User: The target is an EthD domain-containing protein: MTVTMMALYKEPADREKFEKHYFETHIPLVKKIPGLQKVEVSRFSGKSAPYYLMATLYFNNKDERKAGLGSPEGQATTDDLPNFADPSSVTIAFAEII

The starting nanobody, numbered sequentially along its chain, is: EVQLVESGGGLVQPGGSLRLSCAASGFTSDSYVIGWFRQAPGQEREFVAAILHWVNGTDYSDSAEGRFTISRDNAKNTVYLQMNSLKPEDTGVYFCARIKGFGGPEDADVWGQGTQVTVSS

A model of the two together, with the target as the first chain:
């Protein structure tokens, strides 16, 4: 059963600075995660949206998701978060595709 | 020395509730995951729930989803597992662990001693 990890980001203080680091540094790190099948990045629409941006990471199953996120490559993405986002503005959620 | 100490286990009737605590000491890391695992007699330890320390995020096993809530109090360096609607199959020794990322028991580098939870009429 395909599973995901979603990273949700609240509005950053500086969108240009956030997106530059995010797409030039963070996303390349994400793409190195073992077992990652796909990553999709969505920017929220609408003035009342509760978040600014969401990344969805796809894995074949829960075991591969845990192994990928627990790998050195997964840890590198975790370590990079404070370089572009306030930790309090980040929410991580896990889901199954039904 | 890094230590985790569980408490809050006990005997409870089906449908009852318990709140487990995992008190952490000696931790200096600013990013770690605390997980709860449980082990029934003759079984492997199984994942119950995990919480990230430095960002917002939790994960639950299928059996815990909807019934258990993991939370933290960073001022007390304590992680809690609120267990509601307990069933006999929840019986076992509950361990907390520090985990590298969201790995399984194999990736835990610190374990608590465990606290017994028994759900029985």
């Amino acid at each position: 059963m395909t599973v995901t990890m979603m990273a949700l980001y609240k509005e950053p203080a500086d969108r240009e600075k956030f997106e530059k680091h995010y797409f030039e540094t963070h996303i390349p790190l994400v793409k190195k995660i073992p077992g990652l099948q796909k990553v999709e990045v969505s920017r929220f629409s609408g003035k009342s949206a509760p978040y600014y941006l969401m990344a969805t990471l796809y894995f074949n199953n829960k075991d591969e998701r845990k192994a990928g996120l627990g790998s050195p490559e997964g840890q590198a993405t975790t370590d990079d978060l404070p370089n572009f986002a306030d930790p309090s503005s980040v929410t991580i959620a896990f889901a199954e595709i039904i | 020395e890094v230590q985790l100490v569980e408490s809050g286990g006990g005997l409870v009737q089906p449908g009852g509730s318990l709140r487990l605590s995992c008190a952490a000491s000696g931790f200096t890391s600013d990013s770690y995951v605390i997980g709860w695992f449980r082990q029934a007699p003759g079984q492997e330890r199984e994942f119950v729930a995990a919480i990230l320390h430095w960002v917002n995020g939790t994960d639950y096993s299928d059996s815990a989803e909807g019934r258990f809530t993991i939370s933290r109090d960073n001022a007390k360096n304590t992680v809690y597992l609120q267990m509601n609607s307990l069933k006999p199959e929840d019986t076992g020794v509950y361990f907390c662990a520090r985990i590298k990322g969201f790995g399984g028991p194999e990736d835990a580098d610190v374990w608590g001693q465990g606290t017994q939870v028994t759900v029985s009429s």

Expert: Every structure and change in binding discussed here comes from a computational prediction, not a measurement.

User: What does mutating the binder's Thr58 to Ile do?

Expert: Predicted affinity increases, and this mutant becomes the parent sequence. Either side chain at this CDR2 position only grazes the target's Ile92 and Phe94, so local contacts don't explain the gain. Elsewhere, binder Trp54 shifts from target Thr78 toward Pro82, and binder Ser31 and Phe47 pick up target Thr78 and Lys66, respectively.

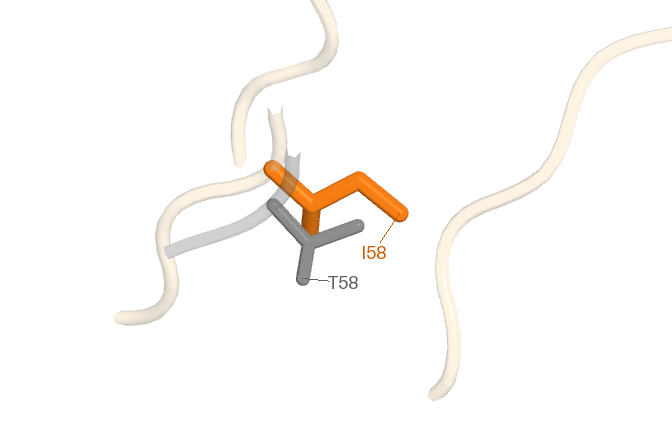
Thr58 to Ile, with the old side chain gray and the new one orange; target residues, blue in close-ups, are too distant to appear here. Here and below, any dashes link polar atoms that lie close in one sampled model; the description keeps to bonds found in a majority of the models.

User: What about Ser31 to Phe, Trp54 to Ser, Ile58 to Thr and Lys100 to Gly together?

Expert: That mutant comes out behind in the prediction. Phe31 in CDR1 reaches target Pro82, but Ser54 in CDR2 gives up tryptophan's broad contact with target Leu81, Pro82, Ala85, Asp86 and Pro87. Binder positions 58 and 100 also lose touch with the target, so no single mutation can take the blame.

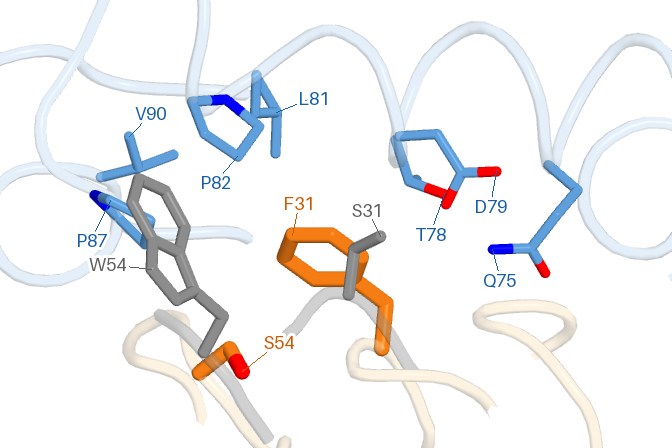
Trp54 to Ser and Ser31 to Phe, near target Thr78, Leu81, Pro82 and Pro87.

User: And Trp54 to Gly alone?

Expert: Predicted affinity decreases. Glycine only skims target Pro87 and Ser88, leaving the patch around Leu81 and Pro82. Binder Asn56 gains hydrogen bonds to the target backbone, but these apparently cannot replace a large ring covering nonpolar surface.

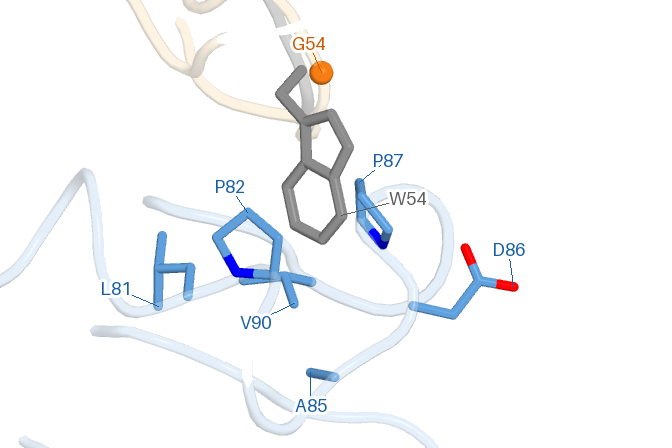
Trp54 to Gly, with target Leu81, Pro82 and Pro87.

User: How does Lys100 to Tyr fare?

Expert: It falls far behind in the prediction. In the parent sequence, this CDR3 lysine lies against target Gly70 and Gln75. The mutant cannot be placed reliably on the target, so its contacts are unknown; a rigid ring may fit poorly where a flexible chain lies.

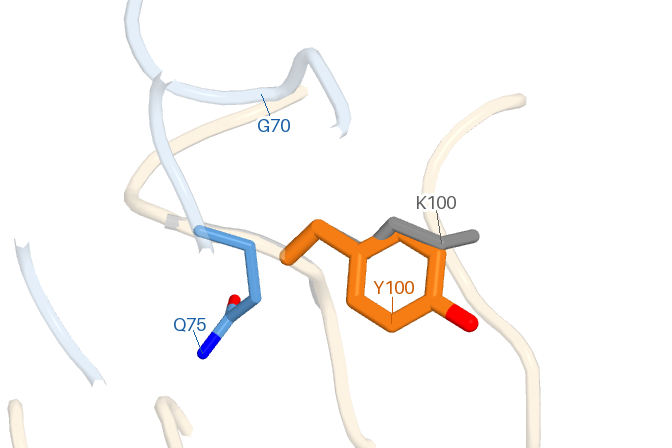
Lys100 to Tyr, beside target Gly70 and Gln75.

User: What happens with Phe102 to Met?

Expert: The mutation lowers predicted affinity. Phe102 in CDR3 rests against target Leu69 and Phe94, with a backbone hydrogen bond to Lys66. Methionine keeps the nonpolar contacts and adds target Met5, but the hydrogen bond goes. A flat aromatic ring probably holds this spot better than a flexible chain.

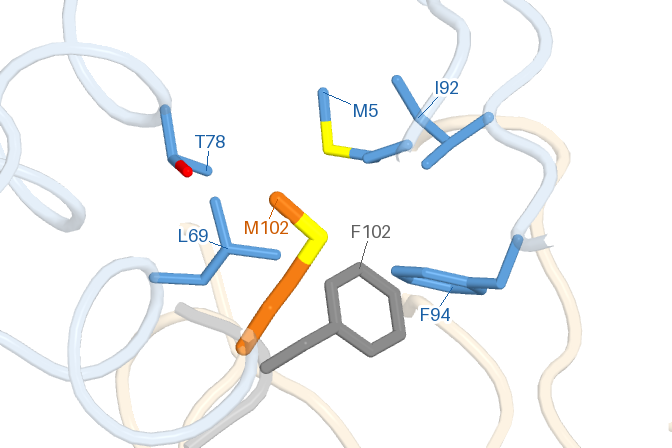
Phe102 to Met, among target Met5, Leu69 and Phe94.

User: And Gly103 to Gln?

Expert: Predicted affinity drops sharply. This CDR3 glycine just brushes target Lys66 and Gly70, and with glutamine no dependable binding arrangement emerges. The loop may need glycine's small size or its unusual backbone angles.

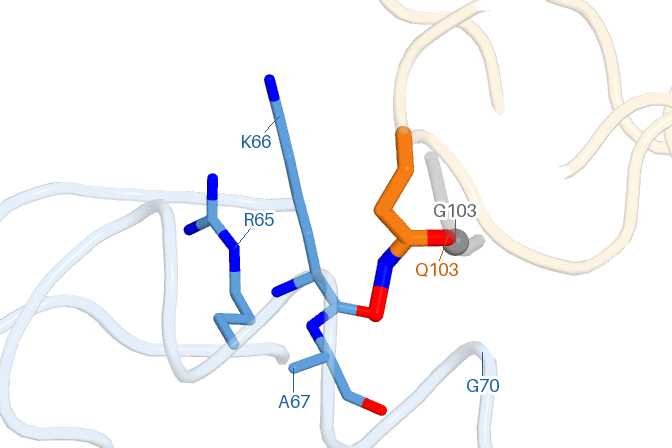
Gly103 to Gln, near target Lys66, Ala67 and Gly70.

User: What does Phe102 to His do?

Expert: This mutant comes out far behind in the prediction, with no trustworthy structure for the complex. Histidine keeps a ring but is smaller and more polar, which plausibly suits the target's greasy Leu69 and Phe94 poorly.

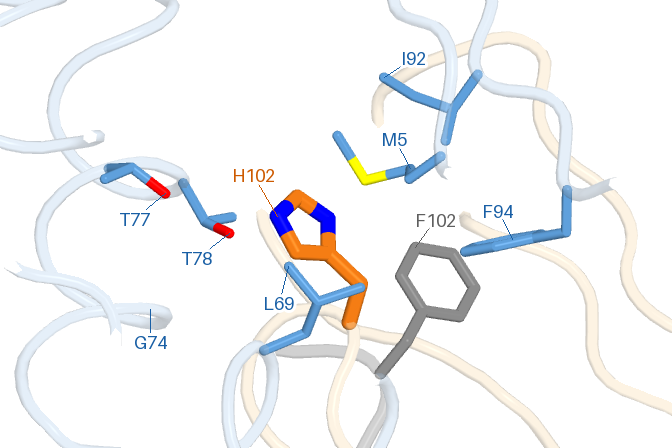
Phe102 to His, with target Leu69, Ile92 and Phe94.

User: How about Ser31 to Arg?

Expert: Predicted affinity goes down. Serine touches target Thr78 and makes a backbone hydrogen bond to Gln75, whereas arginine reaches Pro82 and forms a salt bridge with Asp79. Meanwhile, binder Trp54 loses target Pro82, Asp86 and Pro87, suggesting that the new contacts come at its expense.

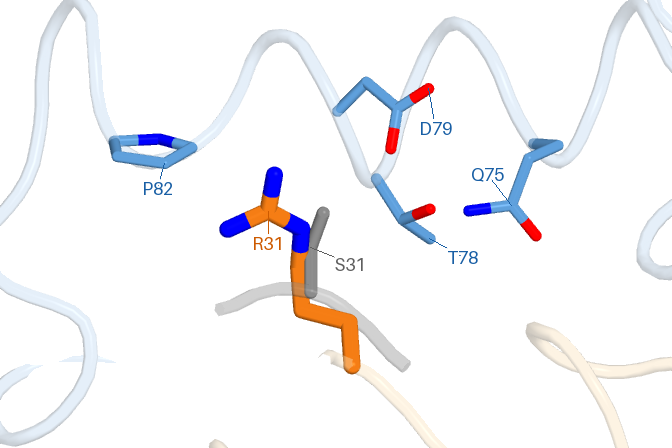
Ser31 to Arg, near target Gln75, Thr78, Asp79 and Pro82.

User: What about Gly104 to Thr?

Expert: There is a large decrease in predicted affinity. Gly104 in CDR3 makes only glancing contact with target Lys66, yet the mutant has no reliable placement. A branched side chain might distort the loop.

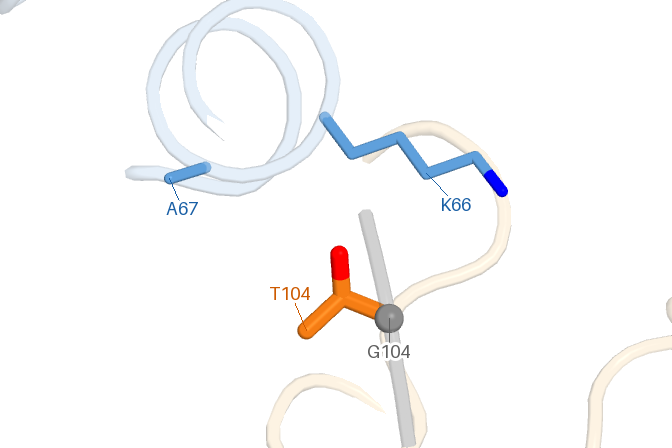
Gly104 to Thr, beside target Lys66 and Ala67.

User: And Gly104 to Asp?

Expert: It also lands far behind in the prediction. Aspartate could in principle pair with target Lys66, but no convincing complex forms. Space or backbone freedom may matter more here than charge.

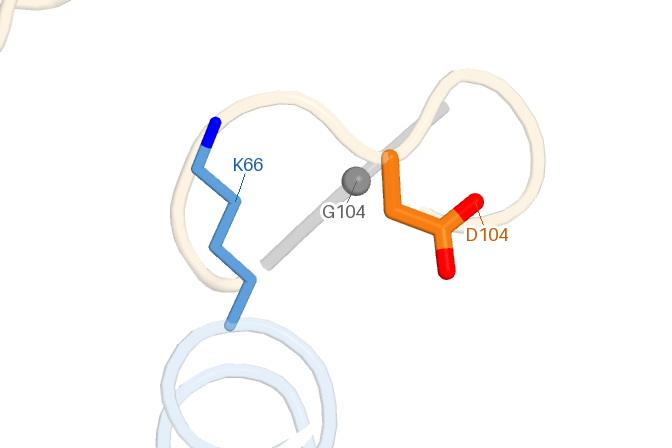
Gly104 to Asp, beside target Lys66.

User: How does Trp54 to Tyr compare?

Expert: It comes out behind the parent sequence in the prediction. Of the target patch that tryptophan covers, from Leu81 to Pro87, tyrosine keeps only Pro87. Being aromatic seems insufficient without the reach of the larger double ring.

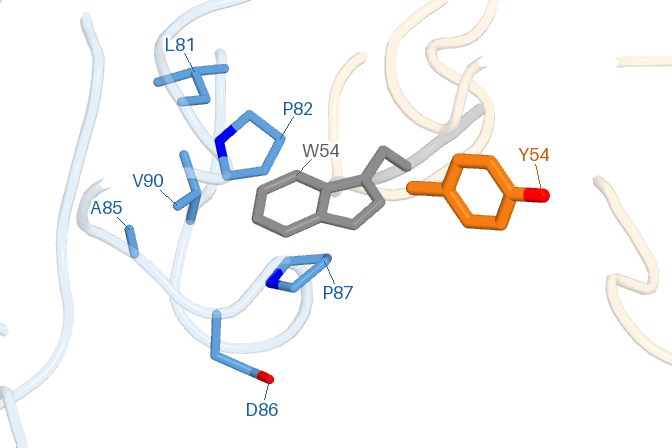
Trp54 to Tyr, with target Leu81, Pro82 and Pro87.

User: What happens with Phe102 to Ile?

Expert: Predicted affinity falls steeply, and the binder's position becomes uncertain. Isoleucine is nonpolar, but its short, branched shape probably cannot reproduce phenylalanine's fit against target Leu69 and Phe94.

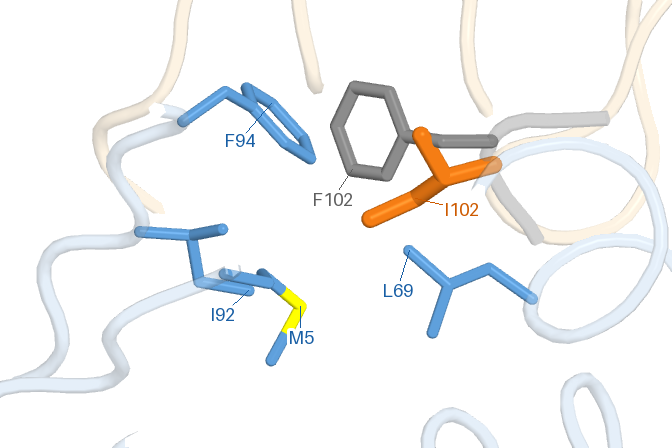
Phe102 to Ile, among target Met5, Leu69, Ile92 and Phe94.

User: What about combining Ser31 to Arg, Trp54 to Phe, Asn56 to Thr and Phe102 to Tyr?

Expert: The combination comes out far behind in the prediction, without a dependable structure. In the parent sequence, Asn56 in CDR2 pairs backbone to backbone with target Val90 and Ile92 and leans on Thr91. Arg31 is already unfavorable alone, but the other mutations' effects cannot be separated.

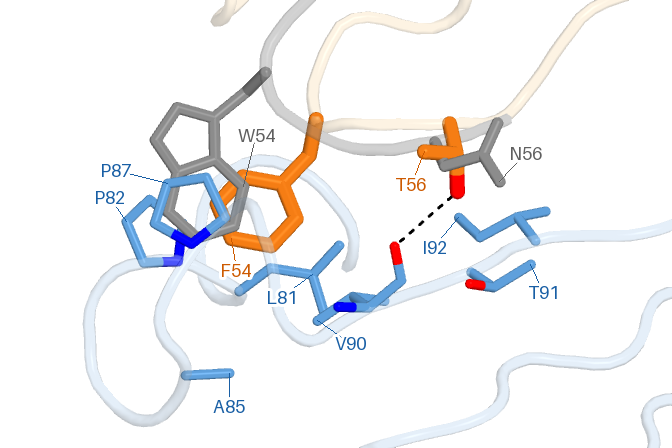
Trp54 to Phe and Asn56 to Thr, near target Pro87, Val90, Thr91 and Ile92.

User: And Gly103 to Asp?

Expert: Predicted affinity decreases greatly. As with glutamine, the mutant finds no reliable seat on the target. Both results fit a need for glycine where the loop passes target Lys66 and Gly70.

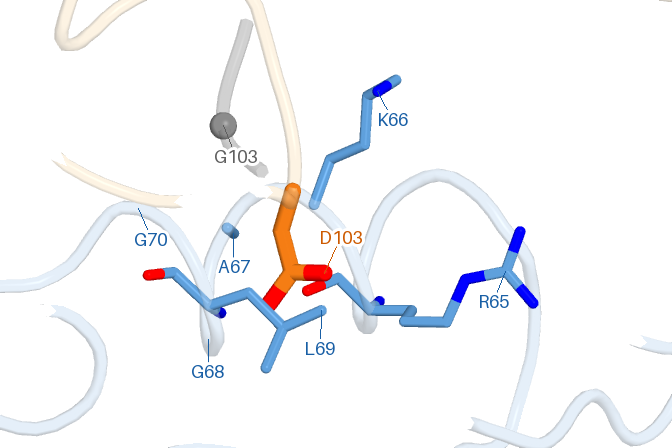
Gly103 to Asp, overlaid on the parent sequence's pose, near target Lys66 and Gly70.

User: How do Leu52 to Met, Lys100 to Gly, Gly101 to Phe and Asp107 to Phe fare together?

Expert: This mutant comes out ahead in the prediction and becomes the parent sequence, with all four mutations kept. In CDR3, Gly101 offers only a backbone hydrogen bond to target Gln75. Phe101 keeps that, adds one to Gly70, and nestles against target Met5, Leu69, Gly74, Thr78 and Ile92. Phe107 extends aspartate's contact with target Gly70 to Ala67 and Ser71.

Met52 in CDR2 settles against target Ile92, which leucine only grazes, while Gly100 retains little of lysine's contact. Burying more nonpolar surface is a likely reason for the gain, though no mutation can be credited individually.

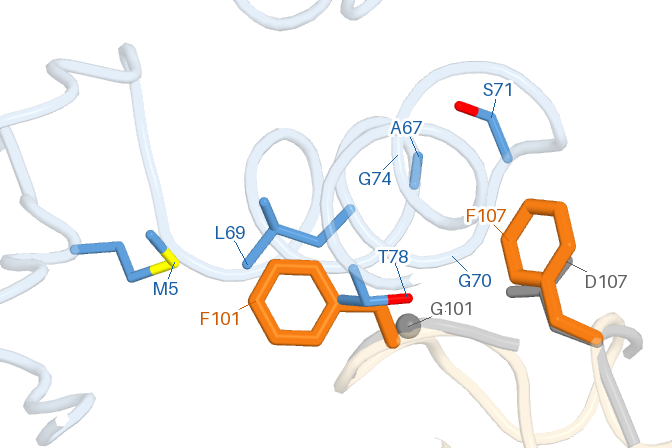
Gly101 to Phe and Asp107 to Phe, with target Met5, Ala67, Leu69, Gly70 and Ser71.

User: What about Ser31 to Asn, Trp54 to Tyr, Asn56 to Met and Ile58 to Leu?

Expert: Together they cut predicted affinity sharply, leaving no trustworthy contacts to inspect. The mutant replaces both the tryptophan on target Leu81, Pro82 and Pro87 and the asparagine along the target strand. Tyr54 is unfavorable alone in the earlier parent sequence, but its share here is unclear.

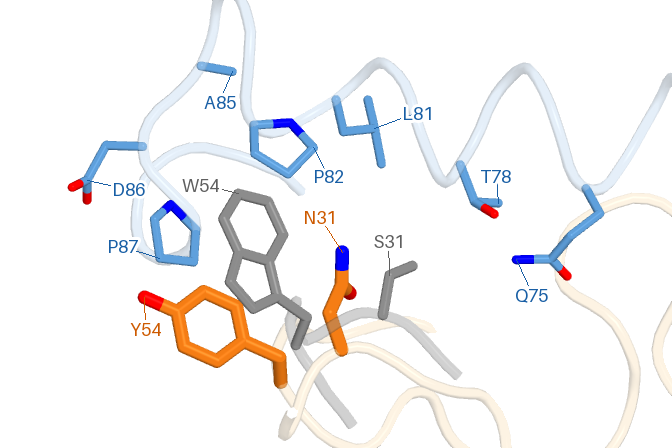
Ser31 to Asn and Trp54 to Tyr, overlaid on the parent sequence's pose, near target Thr78, Pro82 and Pro87.

User: What does Ser31 to Ile do?

Expert: Predicted affinity increases greatly, making this the parent sequence. Serine by now only brushes target Gln75 and Thr78, whereas isoleucine presses against Leu81, Pro82 and Pro87. A compact hydrocarbon side chain probably suits that nonpolar patch. Binder Asn56 also gains a hydrogen bond to the backbone of target Ser88, and binder Phe102 reaches target Ile92.

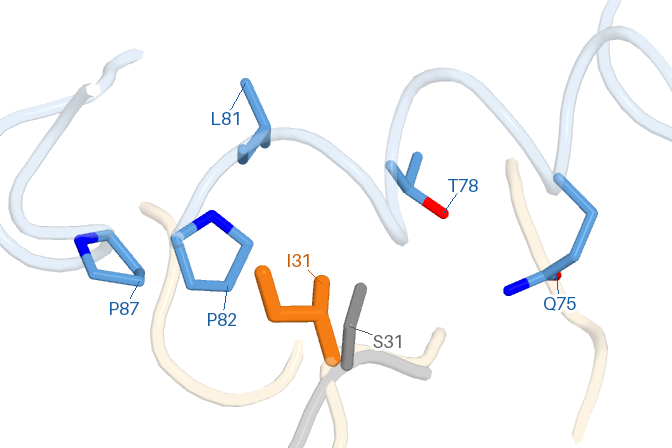
Ser31 to Ile, with target Leu81, Pro82 and Pro87.

User: And Gly104 to Tyr?

Expert: The mutant ends up far behind in the prediction. Glycine's light touch on target Lys66 gives way to an uncertain complex, as with threonine and aspartate. That such different side chains fare alike suggests the loop depends on glycine itself.

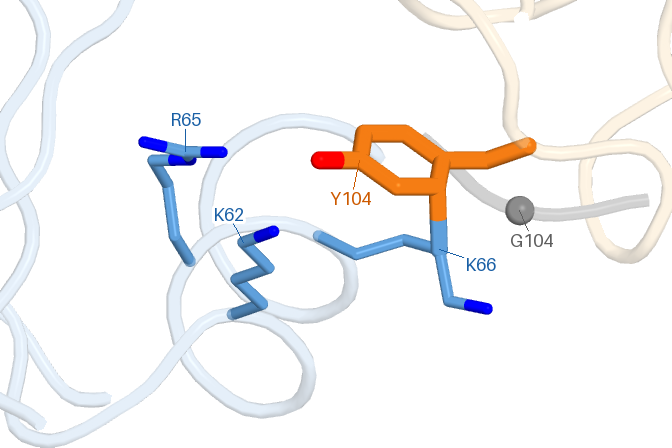
Gly104 to Tyr, near target Lys62, Arg65 and Lys66.

User: Which design ranks highest overall?

Expert: The one carrying Ser31 to Ile, Leu52 to Met, Thr58 to Ile, Lys100 to Gly, Gly101 to Phe and Asp107 to Phe. It comes out far ahead of the start in the prediction, with a confidently modelled interface.

Its sequence is: EVQLVESGGGLVQPGGSLRLSCAASGFTSDIYVIGWFRQAPGQEREFVAAIMHWVNGIDYSDSAEGRFTISRDNAKNTVYLQMNSLKPEDTGVYFCARIGFFGGPEFADVWGQGTQVTVSS

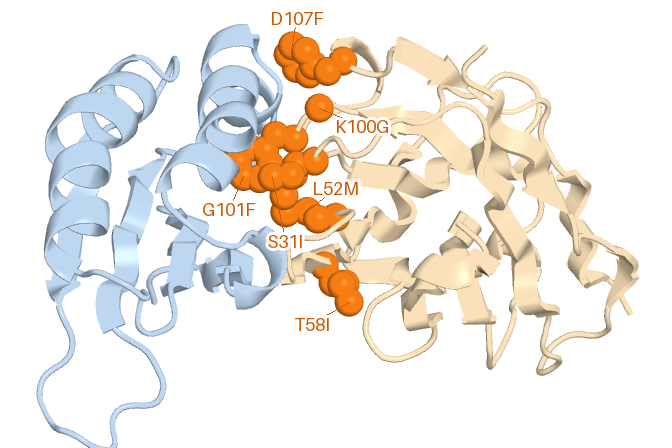
The whole final complex, with the target pale blue, the binder pale orange and the side chains that differ from the start as orange spheres.

User: What does this target want from a binder?

Expert: The predictions favor well-fitted nonpolar side chains on two target patches. Binder Phe101 and Phe102, assisted by Met52, cover the one formed by Met5, Leu69, Ile92 and Phe94. Binder Ile31, Trp54 and Val55 cover the one around Leu81, Pro82 and Pro87. Binder Phe107 adds a ring against target Ala67, Gly70 and Ser71, though it, Phe101 and Met52 are supported only as a group with Gly100. Isoleucine is favored over threonine at binder position 58.

Polar contacts complete the modelled interface: binder Asn56 pairs with the target strand at Val90 and Ile92, and binder Asp59 and Asp62 form salt bridges with target Lys66 and Lys62, respectively.

In the binder, the predictions favor keeping glycine at 103 and 104, and avoiding smaller residues at 54, arginine at 31, tyrosine at 100, and methionine, histidine or isoleucine at 102.